# A nanobody against a Burkholderiales cupin protein

The surface this nanobody covers is a patch of strands, bordered by loops and a little helix, with a mix of aromatic, polar and charged side chains. It belongs to an (S)-ureidoglycine aminohydrolase cupin domain-containing protein from Burkholderiales, and the sequence shown may be a single domain of it.

Target sequence: MVRRPLPFHTAATAAEPGGPAPERRLRGDPRFETLNHYTDPSGQFFSGVWSGGIGAWRVVYADHEEEFCQLLEGEVQLTDADGAQTRLKAGDAFVVPGGYQGVWENLTPVKKLYAIMILKETP

Starting nanobody (VHH): QVQLQESGGGLVQPGGSLRLSCAASGFTFSTSNMYWVRQAPEKGLEWVSTININRGDTWYKESVKGRFTVSRDNAKNTLYLQMNSLKPEDAAQYYCATVLLDSDNRFRRYRGQGTQVTVSS

The two are predicted to dock like this:
Amino acid sequence: MVRRPLPFHTAATAAEPGGPAPERRLRGDPRFETLNHYTDPSGQFFSGVWSGGIGAWRVVYADHEEEFCQLLEGEVQLTDADGAQTRLKAGDAFVVPGGYQGVWENLTPVKKLYAIMILKETP
Amino acid sequence: QVQLQESGGGLVQPGGSLRLSCAASGFTFSTSNMYWVRQAPEKGLEWVSTININRGDTWYKESVKGRFTVSRDNAKNTLYLQMNSLKPEDAAQYYCATVLLDSDNRFRRYRGQGTQVTVSS
Repeated sequence: MVRRPLPFHTAATAAEPGGPAPERRLRGDPRFETLNHYTDPSGQFFSGVWSGGIGAWRVVYADHEEEFCQLLEGEVQLTDADGAQTRLKAGDAFVVPGGYQGVWENLTPVKKLYAIMILKETP
Repeated sequence: QVQLQESGGGLVQPGGSLRLSCAASGFTFSTSNMYWVRQAPEKGLEWVSTININRGDTWYKESVKGRFTVSRDNAKNTLYLQMNSLKPEDAAQYYCATVLLDSDNRFRRYRGQGTQVTVSS
């Protein structure tokens, strides 16, 4: 079988609604929409587009979870566990590494490209 | 709560066959990709097979292609793995697995407790 690239514009992806878990929500009532365009056959690699409304919530990334992001629209502020802040806007690319804990804030409505890898749980 | 319960493992001779089953509950089975993974002693988890929500789309680790067949019965919320022509290197704990997008936009992996497949030499 010939393997082919998957342009996102050709994918027939159903949007998945969401939002931060209530116990992690800090400000606002942001709603999420995820278009996960690709999952590899082993279920370890995911790529697509996420949108989220204005608000702030705590994020907890598992040790085995890595996420590449590029903002397409909007502005985000991340506040790390020690209080350090990183501000990101449309065009910026960044990684949220495994084990990250912090506060994700959408300062505007946000749209991002993502790629997520869920690594093996054991060495 | 997501629950996955594997069964059907056992002891077979090389060249033999086994059929594994996985009963699933606590999520919408018919719209979820399902996976078989395995772990031999002193080795890491190894992906074996995937079946998506379209029963015609299946994928296999190269070393099991032609010998293993994954299938699903959405009416019974059950995933199957037919294993034929078993080899000693197939001996492992076999797990049924899925990955679900939680409402907080995180992908969570779920795996049952497994069923043991032993291939006697």

Nothing here is measured in an experiment: structures and binding effects alike are computed predictions. Residues are numbered sequentially along each chain, without an antibody numbering scheme. Each step makes one mutation in the reference, the best design so far, and is compared with it. The binder's variable loops are called CDR1, CDR2 and CDR3.

## CDR2 and CDR3

What does N52→F, in the binder's CDR2, do to the starting design?

It comes out far ahead in the prediction and becomes the reference. N52 has no steady contact with the target, whereas F52 rests against target P41. Aromatic rings pair well with proline rings, which probably explains the gain. Elsewhere, binder F107 picks up target Y114, and binder N105 leaves target W50.

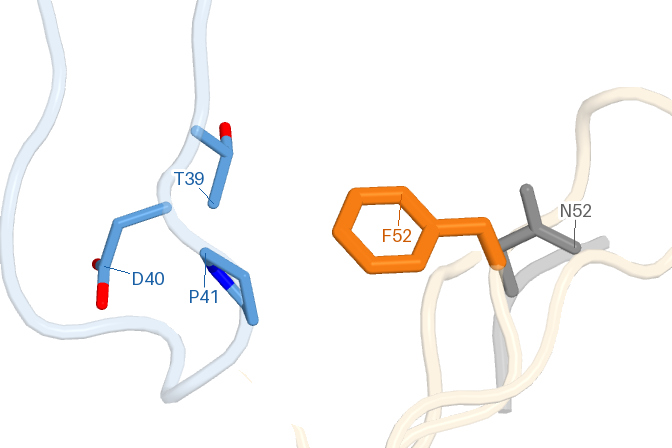
N52→F beside target T39, D40 and P41, with the old side chain gray, the new one orange and target residues blue. In every panel, a dashed line is a polar contact in that particular model; some don't hold up in repeat predictions, and the text doesn't count them.

How does S103→H fare in the binder's CDR3?

The prediction is about level, so the reference keeps serine. Both residues form a backbone-to-backbone hydrogen bond with target G19. Such a bond does not involve the side chain, which may be why the larger histidine is tolerated.

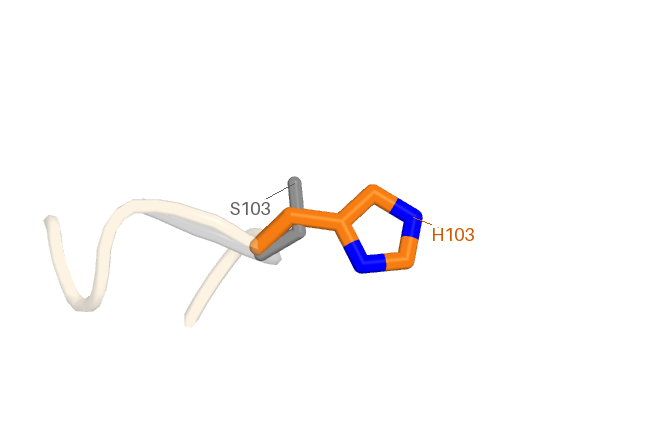
S103→H, with no target residue near enough to be drawn.

What follows from R106→N, further along CDR3?

The variant falls far behind in the prediction. Binder R106 lies against target Y61, hydrogen-bonds to it and forms salt bridges with target E65 and E67. The short, neutral asparagine only grazes target R24. Losing both reach and charge at an acidic patch is the likely cost, and a new hydrogen bond from binder D104 to the backbone of target A21 does not make up for it.

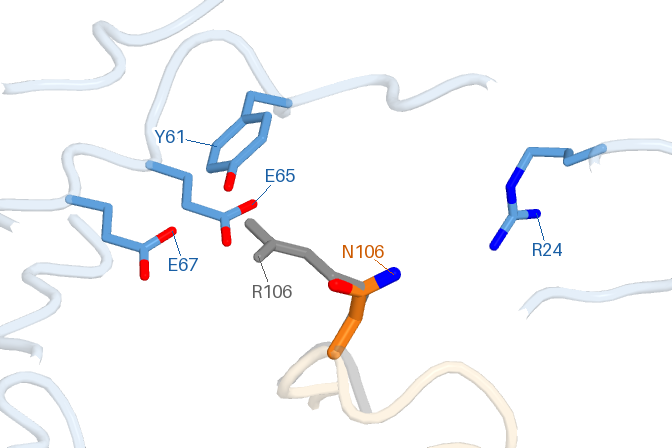
R106→N with target R24, Y61, E65 and E67.

Where does the neighbouring CDR3 mutation, F107→M, leave the design?

Far behind the reference, by the prediction. Binder F107 nestles among target N36, F46, Y114 and I116, all on strands, while methionine keeps only N36 and F46. Although it is also hydrophobic, a thin, flexible chain apparently cannot fill this site as a flat ring does.

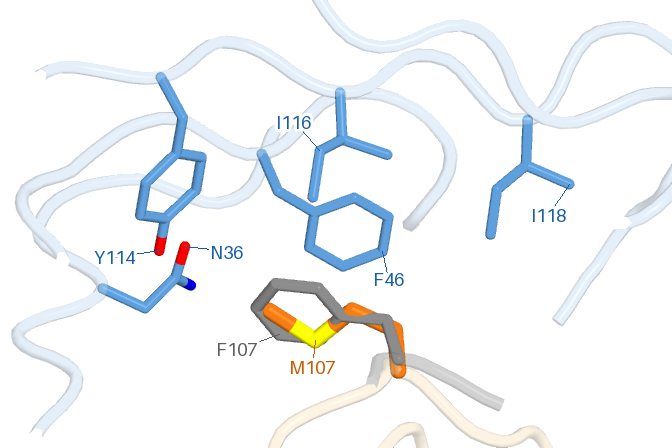
F107→M among target N36, F46, Y114, I116 and I118.

What happens when D104→W replaces a CDR3 acid with a large ring?

This step lands far behind in the prediction. In the reference, D104 only brushes target G19, A21, R24 and F32. Tryptophan leans on R24, but binder S103 loses its backbone bond to target G19. The bulk may displace the loop, outweighing any relief as binder R108 parts from the similarly charged target R24.

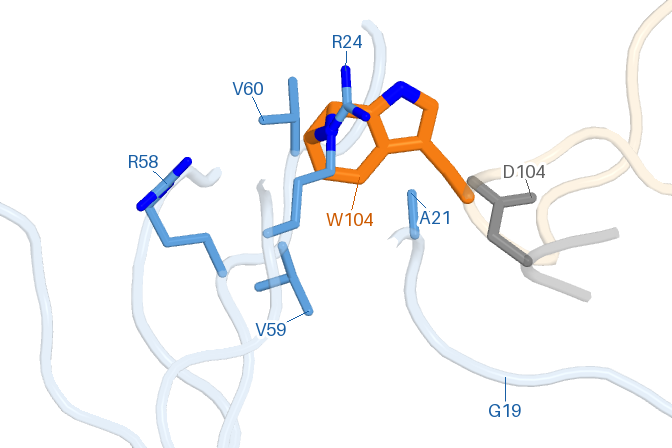
D104→W near target G19, A21, R24 and R58 to V60.

How does V99→Q, early in CDR3, compare?

The prediction puts it far behind. Binder V99 sits against target F46. Glutamine keeps that contact and adds target G43, hydrogen-bonding to its backbone, but binder F107 loses target Y114. A longer, polar side chain plausibly disturbs this hydrophobic cluster by more than a hydrogen bond repays.

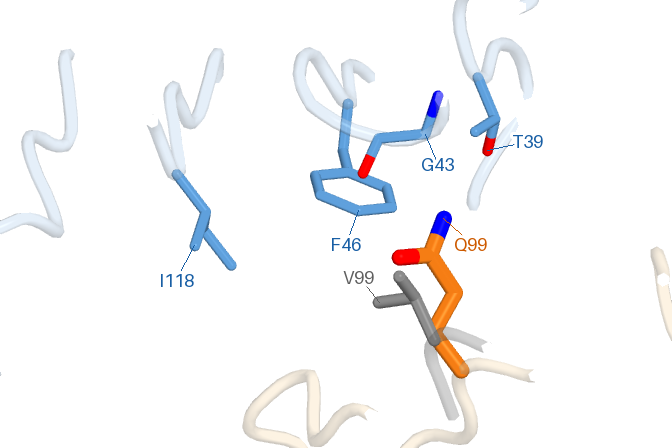
V99→Q with target T39, G43, F46 and I118.

What comes of R106→K, which swaps one positive CDR3 residue for another?

It comes out behind in the prediction, though by less than asparagine. Lysine retains the salt bridge to target E65 but gives up target E67 and Y61. Together, the two mutations suggest that charge supplies part of arginine's value, and that its broad, flat guanidinium group supplies more.

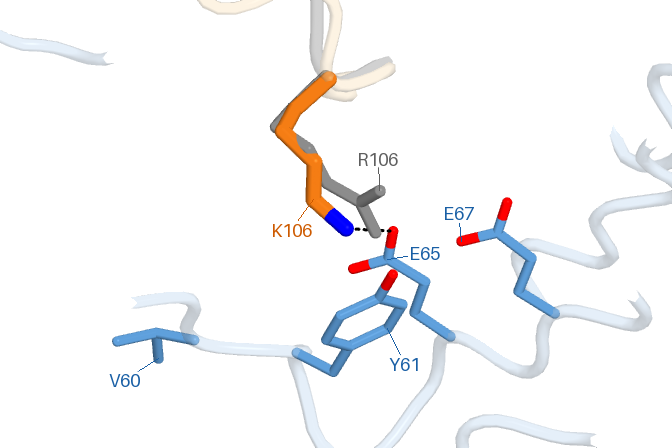
R106→K with target V60, Y61, E65 and E67.

## CDR1 and the loops beside it

What is the effect of Y35→S in the binder's CDR1?

The two designs are roughly tied in the prediction, and tyrosine stays. Y35 lies against target S42 and G43, whereas serine makes only glancing contact with target P41. Binder W47 gains a hydrogen bond to the backbone of that proline, which may offset the lost packing.

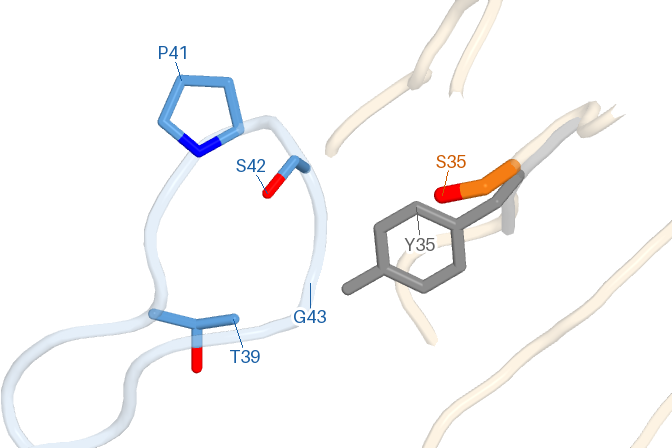
Y35→S beside target T39, P41, S42 and G43.

How does the design respond when I53→G removes a CDR2 side chain?

It moves ahead in the prediction, and G53 joins F52 in the reference. Neither isoleucine nor glycine touches the target steadily, and binder W47 loses its contact with target P41, so the contacts do not explain the result. Glycine's backbone freedom might help the loop settle, but that is conjecture.

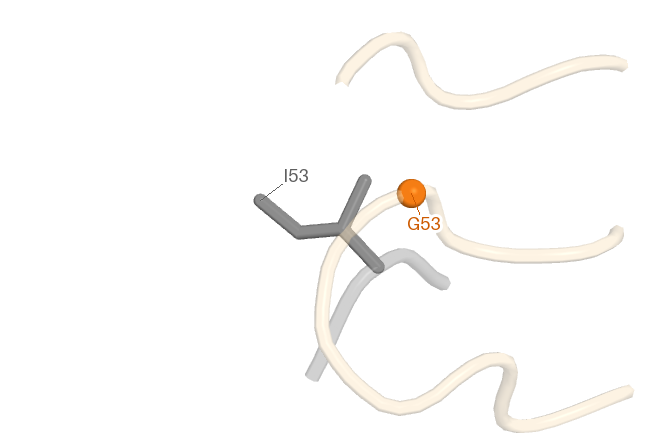
I53→G, with no target residue within drawing distance.

What does a larger ring do in CDR3, with F107→W?

The design drops far behind in the prediction. Tryptophan still meets target N36, F46 and I116 but misses Y114, and binder N105 loses a hydrogen bond to the backbone of target E16. The site seems sensitive to shape as well as aromatic character.

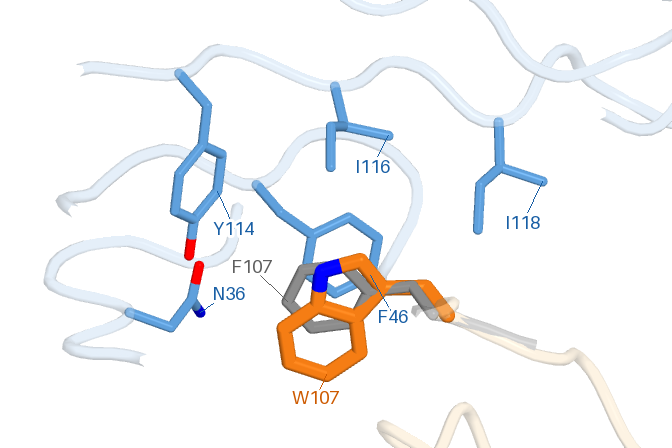
F107→W among target N36, F46, Y114, I116 and I118.

Where does R108→Y, at the next CDR3 position, stand?

It is predicted to be about even, leaving the reference unchanged. Binder R108 holds a positive charge near target R24, and tyrosine removes that pairing while scarcely reaching R24. Meanwhile, binder R106 loses its hydrogen bond to target Y61 and its salt bridge to target E67. The relief and the losses may cancel.

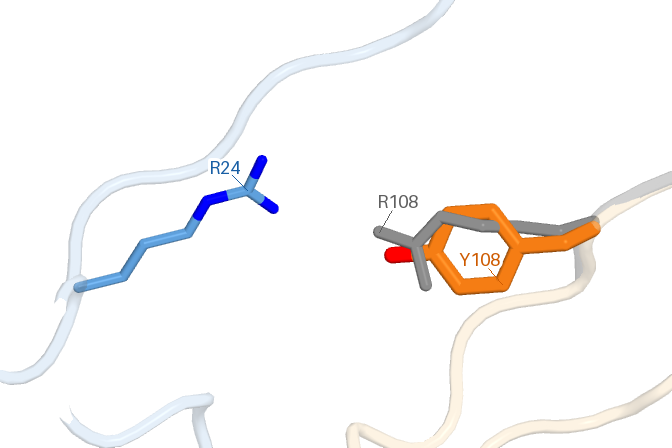
R108→Y next to target R24.

Back in CDR2, what is the outcome of F52→I?

Isoleucine trails far behind in the prediction. The contact between binder F52 and target P41 disappears, and nothing steady replaces it. Since neither polar asparagine nor hydrophobic isoleucine engages the proline, the ring's reach and flat face are probably what count.

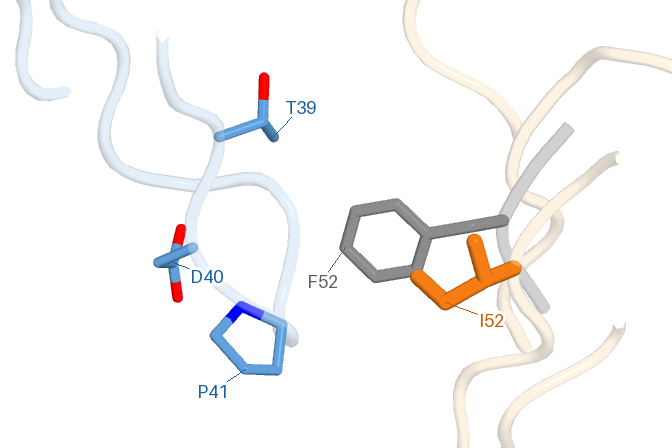
F52→I beside target T39, D40 and P41.

## The base of CDR3 and the edge of CDR2

What does A97→Y do at the base of CDR3?

It comes out ahead in the prediction and is carried forward with F52 and G53. Alanine has no steady target contact, but tyrosine reaches target K120. Binder framework residues V37 and L45 also close against K120, and L45 gains a backbone hydrogen bond to target E121. Lysine's long hydrocarbon stem suits such neighbours, so the gain likely comes from holding the target's C-terminal tail against the framework.

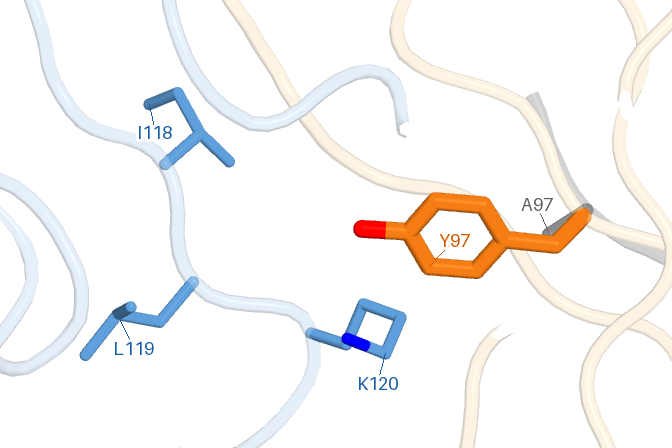
A97→Y with target I118, L119 and K120.

How does W59→V, at the edge of CDR2, turn out?

The prediction places it behind the reference. Binder W59 spans target M1, R3 and P41. Valine reaches only P41, and binder T50 stops packing against that proline. A small side chain seems to leave this target loop less well enclosed.

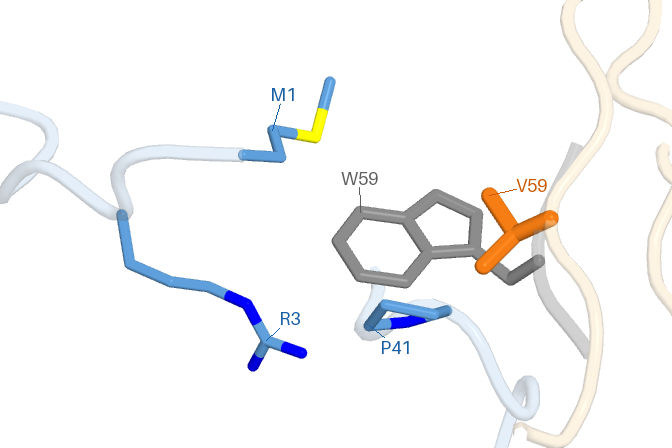
W59→V near target M1, R3 and P41.

And W59→Y, at the same position?

This one runs about level in the prediction, and tryptophan remains. Tyrosine also keeps only target P41, but binder T50 holds its packing and binder W47 regains the proline. Set beside valine, this suggests that enclosing P41 matters more than reaching target M1 and R3.

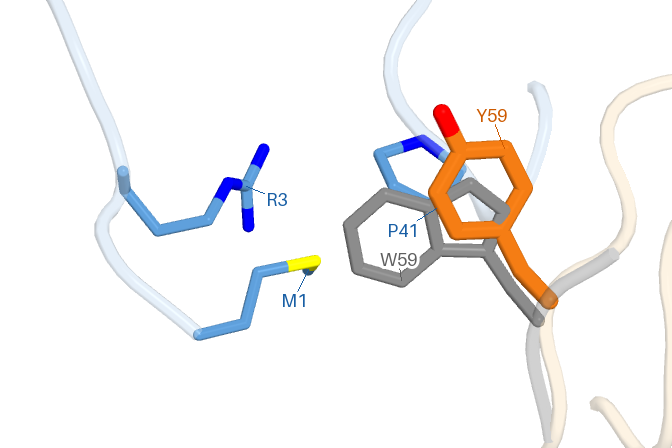
W59→Y near target M1, R3 and P41.

## Facing the target's strands and proline loop

What results when F107→N puts a small amide in CDR3?

The variant ends up far behind in the prediction. In this reference, F107 touches target N36, F46, Y114, I116 and I118, of which asparagine retains F46 and I118. Binder L45 also loses its bond to target E121, and binder R106 comes near the positive target K112. A small polar group appears poorly matched to this largely hydrophobic site.

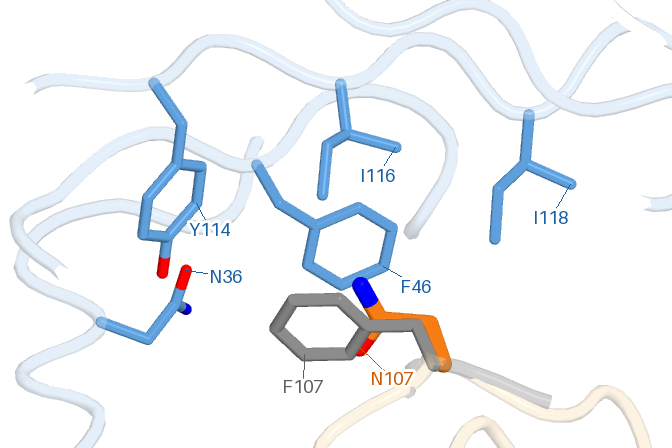
F107→N among target N36, F46, Y114, I116 and I118.

How does N105→D, an amide-to-acid mutation in CDR3, compare?

It comes out behind in the prediction. Binder N105 hydrogen-bonds to target T34 and the backbone of target E16 while resting on target F32. Aspartate keeps F32 but trades those bonds for packing and a hydrogen bond with target W50. Asparagine can donate hydrogen bonds and a charged aspartate side chain cannot, which may account for the difference.

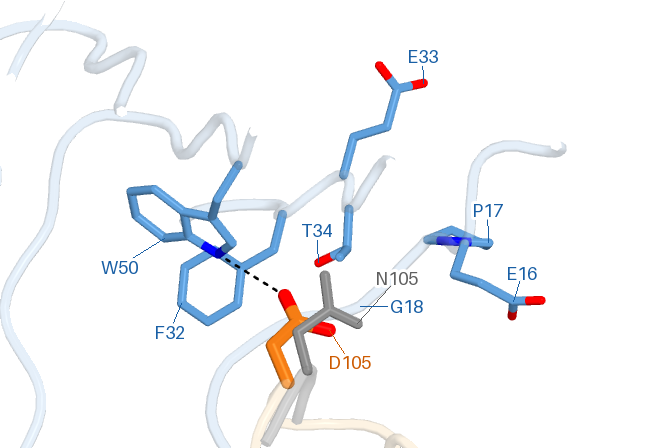
N105→D with target E16 to G18, F32 to T34 and W50.

What does T50→E do at the start of CDR2?

The prediction leaves it far behind. Binder T50 touches target P41 and hydrogen-bonds to its backbone, while glutamate keeps the touch without the bond. Binder V37 and L45 also lose their hold on the target's tail. A longer, charged side chain probably fits badly here and shifts the wider interface.

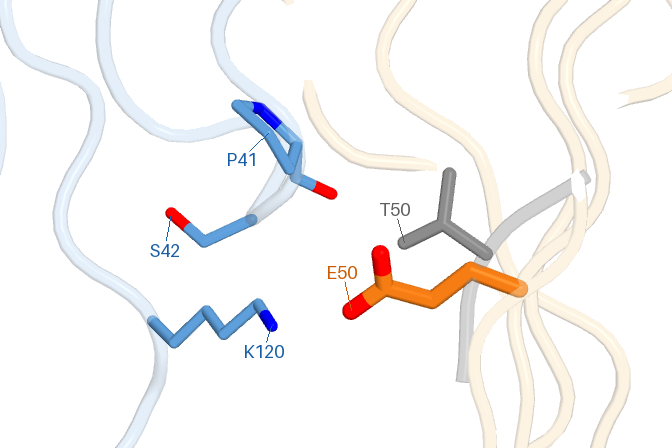
T50→E with target P41, S42 and K120.

## The whole interface

The best design overall carries N52→F, I53→G and A97→Y. It comes out far ahead of the start in the prediction, and its interface is modelled with confidence.

Final sequence: QVQLQESGGGLVQPGGSLRLSCAASGFTFSTSNMYWVRQAPEKGLEWVSTIFGNRGDTWYKESVKGRFTVSRDNAKNTLYLQMNSLKPEDAAQYYCYTVLLDSDNRFRRYRGQGTQVTVSS

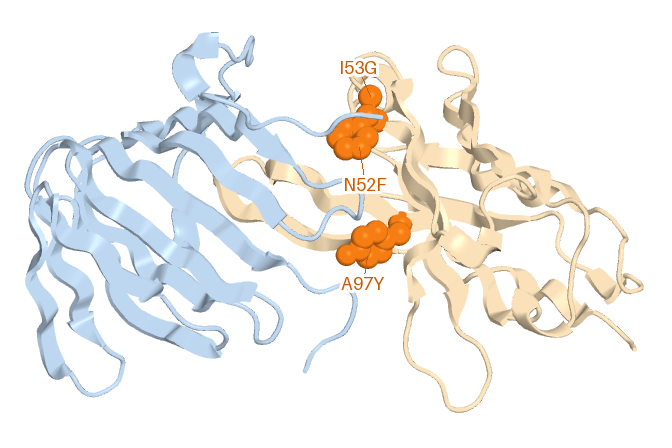
The whole final complex, with the target pale blue, the binder pale orange and side chains that differ from the start as orange spheres.

Against the target's strands, the predictions favor closely fitted CDR3 side chains. Binder position 107 does best with phenylalanine, flexible, larger and polar replacements all falling far behind, and position 99 with compact, hydrophobic valine beside target F46. Position 105 prefers an amide that bonds to target E16 and T34, and position 106 an arginine facing target Y61 and E65.

Around target P41, they favor an aromatic ring at binder position 52, a small hydrogen-bonding threonine at 50, and tryptophan or tyrosine at 59. Tyrosine at binder position 97 adds contact with target K120, while glycine at 53 helps for reasons the contacts leave open.

Binder positions 35, 103 and 108 each tolerate the one alternative tried. The changes to avoid, by these predictions, are a bulky ring at 104, a long polar chain at 99, an acid at 50 or 105, loss of arginine at 106, and loss of the rings at 52, 59 and 107.